Fitting a minibinder to a MerR family regulator

This site on a MerR family transcriptional regulator from Actinomycetes mixes oily side chains with acidic and basic ones. A binder has to cover the first kind without leaving the charged groups short of water or partners.

The target: MRIGELSSRTGASARSLRYYEQHGLLPTVRQPNGYRGYPESAVQRVRNIQAMLSVGFSVEEIRAFTDCLDDDMRSKPISPLAVRLLEERLRQLDERICRMVNLRVRIQRQLEQLRHRMNAEQRPCTEHKEHEEAV

The starting binder, 91 residues long: SDIVEIMKEAIEELAKNPDNAEEVKEMRKLLKKFAKSTDDDEKIKLAQEILKLVKEVIKQNRKKGRPSPESVFFLVLLKMVIRRLRRRRRQ

Predicted complex (target, then binder):
């Protein structure tokens, strides 16, 4: 099939499919007319790539699975190691969330300090609350 | 620790294939050293040795067809574990 059909069947844009090719996730076969050809197995392969990206796996991590990306993994027995892999992925995500929360707190503190300094360096002023009346 | 239990479970999944027996035997030895170590640099080195053995299992399985999903899951898990240990060392 051509890139347009693969795009339609998977919901992946042509840009995304070319990106997968560039990173070794999606093999291509050039047809005699110079167009990219894809086997029927490419549909399942793209779906598996999309699923792993959606839970935050990197391209490098997904590429490690290259021998099994063509399979419908939902029809296979659940591996205990697949559970452990997702648990470790959740732990990594929690660590990132903590780092982002800490960064946000640090930015808020810096903003508060700047606002207090700006008020102290300008003239004293009575704080006014301007409320727009709902008409 | 949870890391030791994850690695032990993964090694035992690979042990279910008797073709992996030599690599699994060495992985078990390395895991015992890993579990006893209190030095993160030593733990990283031991985990990297186990990673090398997992890559050998994958290579041998490809000669017979396709590597088992369990070996690939363990490969990715080990890379995540090594990354986590390296971050801890930098603190």
């Amino acid at each position: 099939m051509r890139i347009g059909e693969l795009s339609s069947r998977t919901g992946a844009s042509a840009r995304s499919l070319r990106y997968y090719e560039q990173h070794g996730l999606l093999p291509t076969v050039r047809q005699p007319n110079g167009y990219r050809g894809y086997p029927e197995s490419a549909v399942q392969r793209v779906r598996n790539i999309q699923a792993m990206l959606s839970v935050g796996f990197s391209v490098e991590e997904i590429r490690a699975f290259t021998d099994c990306l063509d399979d419908d993994m939902r029809s296979k027995p659940i591996s205990p190691l697949a559970v452990r892999l997702l648990e470790e992925r959740l732990r990594q995500l929690d660590e990132r969330i903590c780092r982002m929360v800490n960064l946000r707190v640090r930015i808020q503190r810096q903003l508060e300090q700047l606002r207090h300094r700006m008020n102290a360096e300008q003239r004293p002023c009575t704080e006014h609350k301007e409320h727009e009346e709902a008409v | 620790s949870d890391i030791v239990e994850i690695m032990k479970e993964a090694i035992e999944e690979l042990a279910k294939n008797p073709d992996n027996a030599e690599e699994v035997k060495e992985m078990r030895k390395l895991l015992k050293k890993f579990a006893k170590s209190t030095d993160d640099d030593e733990k990283i080195k031991l985990a990297q040795e186990i990673l090398k053995l997992v890559k050998e299992v994958i290579k041998q399985n490809r000669k017979k067809g396709r590597p088992s999903p369990e070996s690939v899951f363990f490969l990715v898990l080990l890379k995540m574990v090594i990354r986590r240990l390296r971050r801890r060392r930098r603190q």

All structures and binding effects here come from computational prediction, not experiment. Every edit is to the binder, and each variant is compared with the reference, the best design up to that point.

Binder R83, on helix 4, forms a salt bridge with target E61. Is it true that R83H changes binding very little? No, predicted binding deteriorates sharply. The variant finds no reliable placement, perhaps because short, mostly neutral histidine suits this spot poorly in the starting pose.

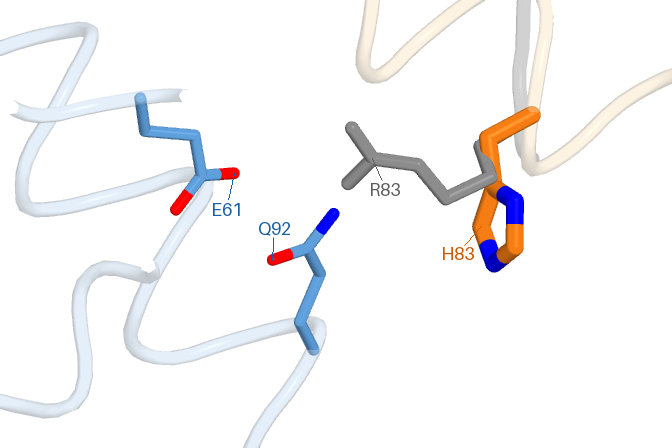
R83H overlaid on the reference pose near target E61 and Q92, with the old side chain gray, the new one orange and target residues blue. Only one of the repeated predictions is pictured each time, with dashes for its possible hydrogen bonds; the text goes by what most predictions agree on, which may be fewer bonds.

Binder R62, on helix 3, pairs with target D67, while binder R84, on helix 4, pairs with target E88 and lies against R91. What is the outcome of R62N+R84V? Predicted binding is severely impaired, and the pose becomes uncertain. Losing the charge pairs may explain this, but neither edit can be singled out.

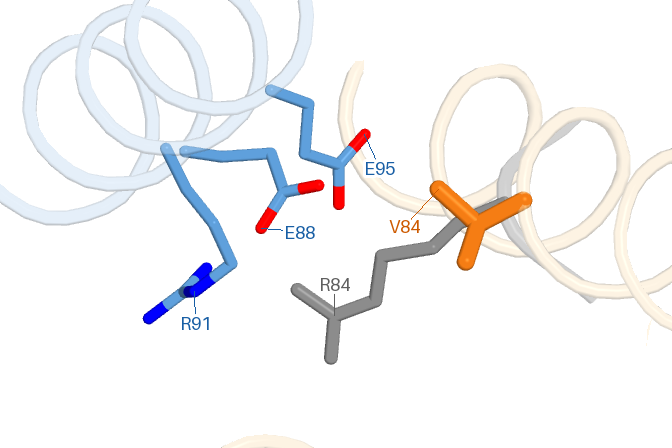
R84V overlaid on the reference pose, with target E88, R91 and E95.

The binder's loop residue R66 hydrogen-bonds to the backbone of target D67 and pairs with D71, near like-charged K76. What effect does R66M have? A strongly unfavourable one in the model, with no dependable pose. Methionine cannot reproduce these polar links, which may help position the starting design.

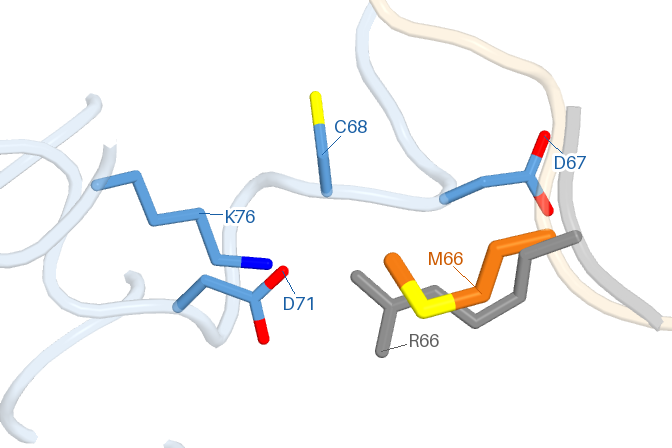
R66M overlaid on the reference pose, with target D67, C68, D71 and K76.

Binder E13, on helix 1, rests against target P80 and L81, and binder R84 pairs with target E88. Which way would E13M+R84D move binding? Downward, the prediction says. Methionine keeps the old contacts. Aspartate pairs with target R91 but sits near E88 and E95, so repulsion is a plausible, unisolated cause.

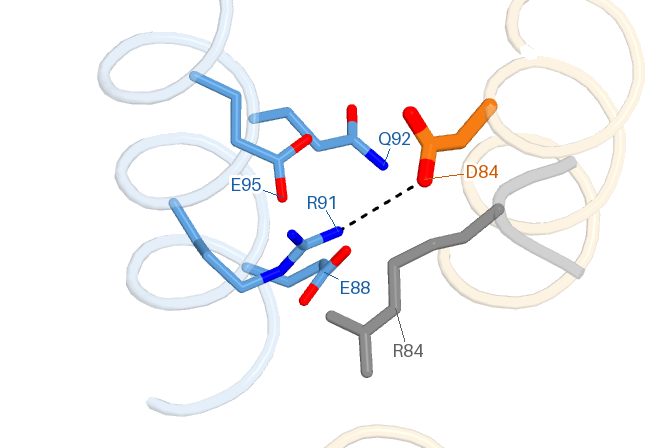
R84D with target E88, R91, Q92 and E95.

Binder M80, on helix 4, nestles among target F57, L85, E88 and Q92. Does M80A leave binding much as it is? No, modelled binding falls steeply and no trustworthy pose remains. Alanine is probably too small to cover this patch.

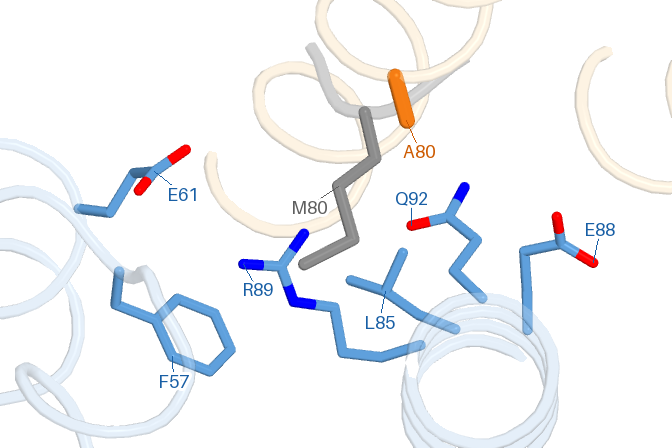
M80A with target F57, E61, L85, E88, R89 and Q92.

On binder helix 4, V72 meets target A64 and F65, and K79 grazes target E60. How does V72I+K79Y fare? Predicted binding is essentially unchanged. Isoleucine keeps valine's partners and tyrosine leans on target E60 and E61, but contacts lost elsewhere may offset the gain.

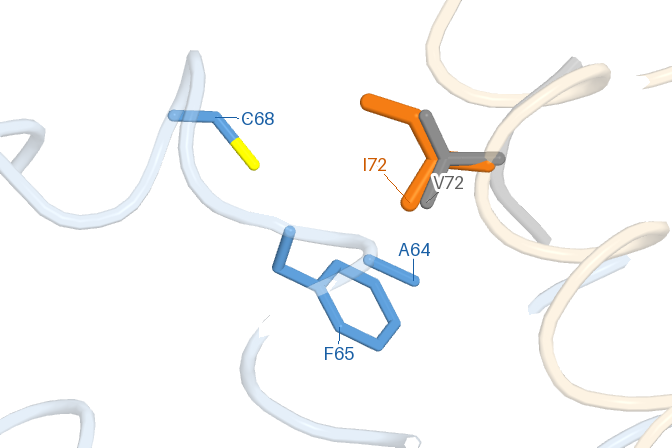
V72I with target A64, F65 and C68.

Binder A10, on helix 1, sits against target L81. What does A10G do to binding? The predicted effect is favourable, and this variant becomes the reference. Glycine only brushes target L81, and binder E70 loses touch with that leucine. Relief of crowding is possible, though the contacts do not explain the gain.

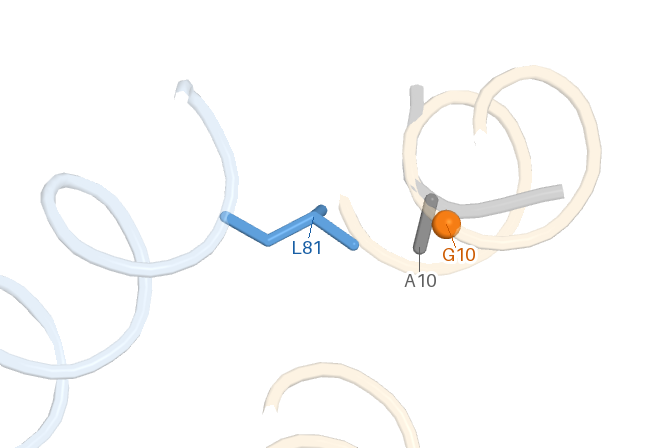
A10G with target L81.

Binder F74, on helix 4, has only glancing contact with target L81. If the reference acquires F74I, where does binding go? Far downward in the prediction, leaving no credible pose. So faint a contact hardly accounts for this; the ring may support the binder's own fold.

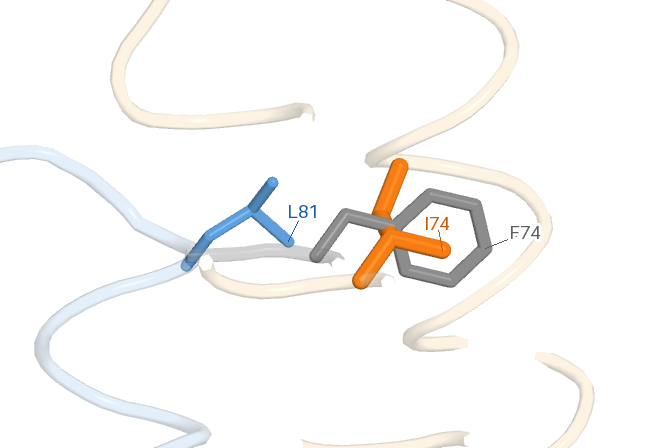
F74I overlaid on the reference pose, with target L81.

On binder helix 4, L75 skims target A64, and R84 meets target E88 and R91. Is L75D+R84H a matter of indifference to binding? No, computed binding deteriorates greatly. Neither new residue holds a steady target contact, and binder R87 loses its salt bridge to target E95. An acid beside a nonpolar surface, the missing arginine or both could be responsible.

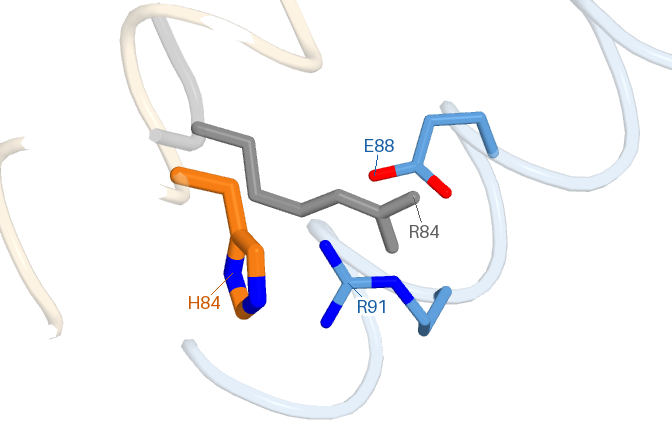
R84H with target E88 and R91.

Binder V72 lies against target A64 and F65. What comes of V72H? Predicted binding stays about level. Histidine keeps both partners, reaches target D67 and hydrogen-bonds to the backbone of A64, while binder R66 parts from target D71. The position appears to tolerate a larger, polar side chain without profiting from it.

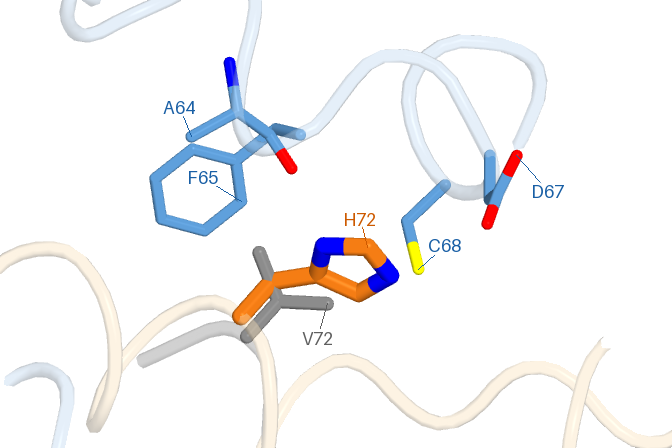
V72H with target A64, F65, D67 and C68.

Binder R87, on helix 4, pairs with target E95 but sits near positive R99. How does R87Q affect binding? Its computed effect is neutral. Glutamine makes no lasting target contact, so the lost attraction and lost repulsion may roughly cancel.

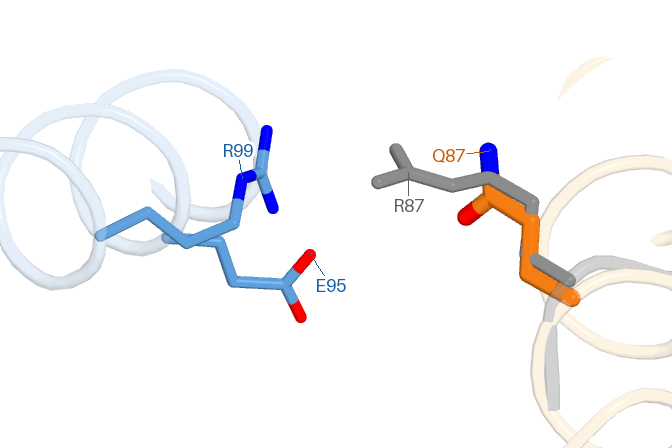
R87Q with target E95 and R99.

On binder helix 4, P69 has no stable target contact and E70 touches target S79. Which direction would P69Y+E70T take binding? Probably nowhere, as the prediction stays flat. Tyrosine reaches target C68, M73 and K76 and hydrogen-bonds to D71, while threonine only grazes S79 and L81. Binder R66 loses target D71, so this may be an even trade.

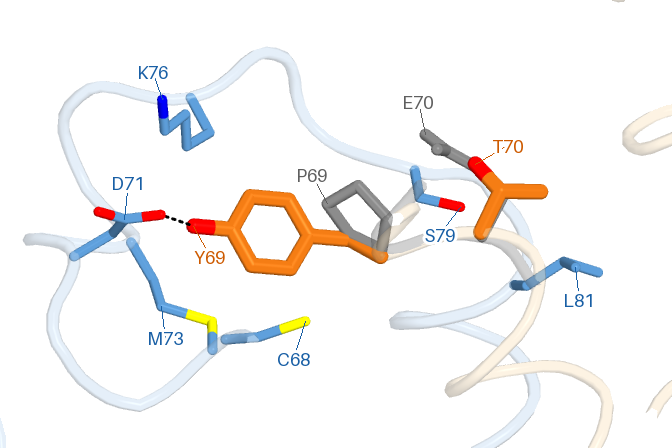
P69Y+E70T with target C68, D71, M73, K76, S79 and L81.

Binder E9, on helix 1, forms a salt bridge with target R84. Is it true that E9H makes little difference? It is false: predicted binding drops heavily, and the placement is unreliable. Histidine lacks the negative charge that probably ties this helix to the target's arginine.

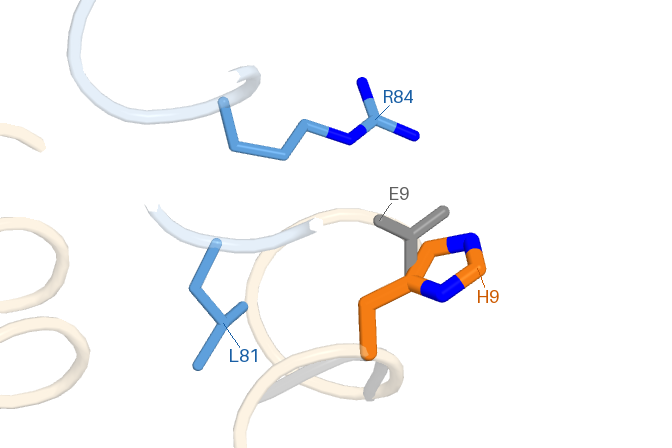
E9H overlaid on the reference pose, with target L81 and R84.

Binder V72 still contacts target A64 and F65. What is the result of V72P? Predicted binding improves, and the edit joins A10G in the reference. Proline keeps the same partners, while binder P69 gains target C68 and binder E70 hydrogen-bonds to target S79. The R66 bridge to target D71 goes. Since isoleucine and histidine bring no evident gain, proline may help by shaping the backbone near the start of helix 4.

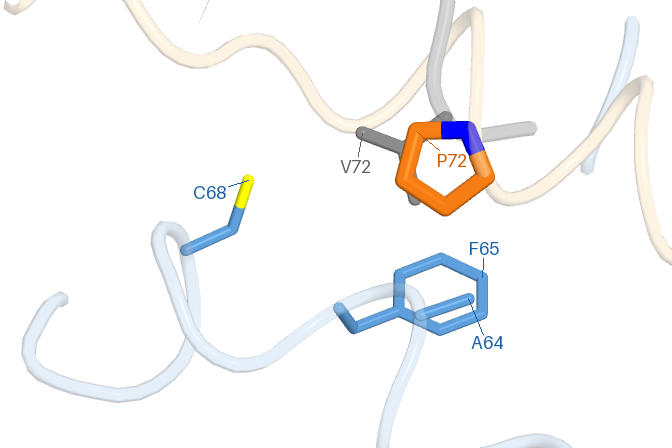
V72P with target A64, F65 and C68.

Binder P69 now touches target F65, C68 and M73, and binder M80 touches target L85, E88 and R89. What effect does P69L+M80L have? A favourable one by prediction, and both edits are carried forward. Binder L69 adds target K76, while L80 trades target R89 for Q92, including a backbone hydrogen bond. The leucines may fit these surfaces more snugly, but their shares cannot be separated.

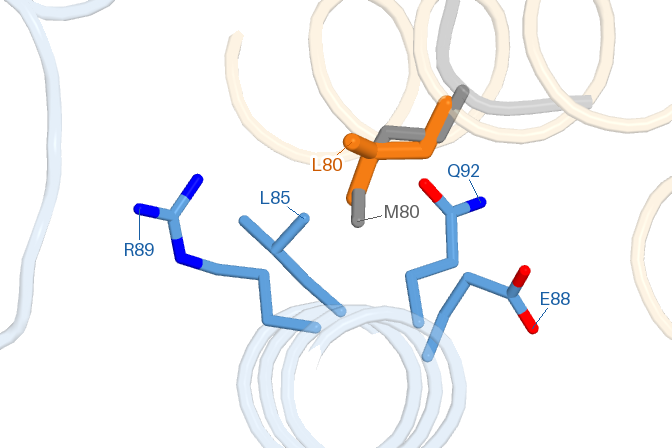
M80L with target L85, E88, R89 and Q92.

Binder R62 both leans on target D67 and forms a salt bridge with it. Where would R62M send binding? Down, according to the model. Methionine keeps the touch but loses the bridge, suggesting that charge matters here, consistent with the earlier variant containing R62N.

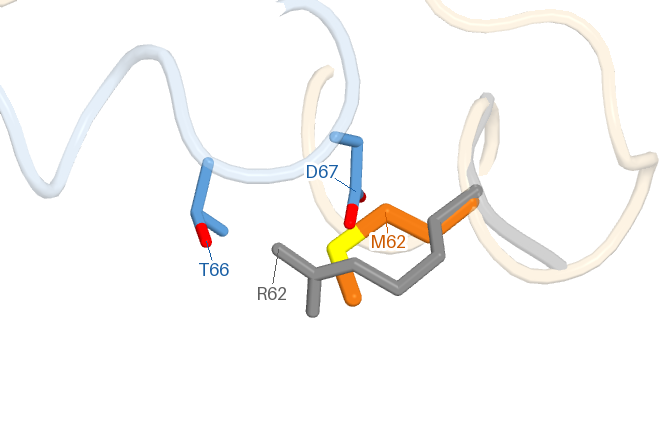
R62M with target T66 and D67.

In the current reference, binder R83 merely brushes target Q92. Does R83M leave binding nearly alone? Yes, predicted binding holds steady, and methionine brushes the same residue. The arginine no longer pairs with target E61, which may explain the contrast with R83H, although the replacement also differs.

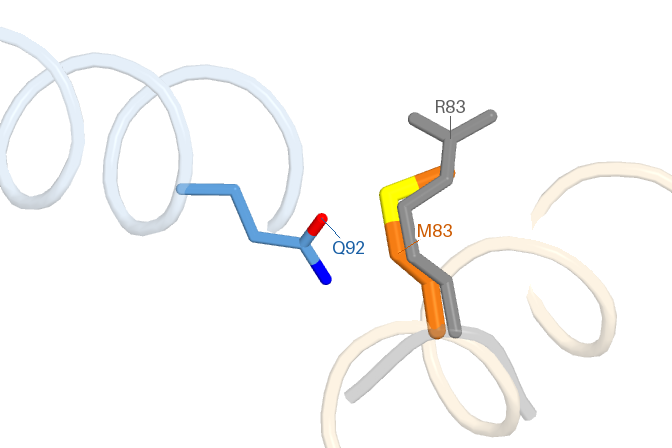
R83M with target Q92.

The best design overall carries A10G+P69L+V72P+M80L. It is predicted to bind far better than the start, with a confidently modelled interface.

Its sequence: SDIVEIMKEGIEELAKNPDNAEEVKEMRKLLKKFAKSTDDDEKIKLAQEILKLVKEVIKQNRKKGRPSLESPFFLVLLKLVIRRLRRRRRQ

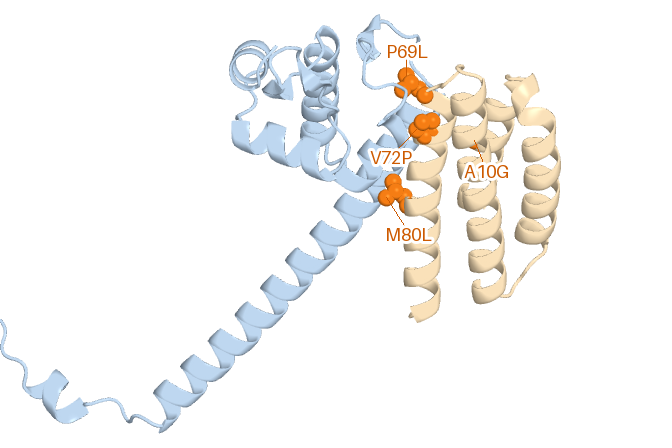
The final complex, with the target pale blue, the binder pale orange and side chains that differ from the start as orange spheres.

What does this target want from a binder? The predictions favor a nonpolar face on binder helix 4, with L69, P72, F73, V76, L77 and L80 covering the target surface around F65, M73, L81 and L85. Position 80 appears to need bulk, and the leucines at 69 and 80 are supported only as a pair. Binder F73, V76 and L77 are implicated by their contacts alone. Glycine is preferred to alanine at binder position 10, and phenylalanine to isoleucine at 74.

Around that face, the predictions favor complementary charges: binder E9 for target R84, binder R62 for target D67, and probably binder R84 for target E88, though that arginine is never edited alone. They argue against removing these charges, shrinking position 80 to alanine or, less certainly, putting an acid at 75. Binder R66 and R83 are sensitive in the starting design but lose their salt bridges later, and R87 tolerates glutamine, so each charge pair is best judged in the current pose.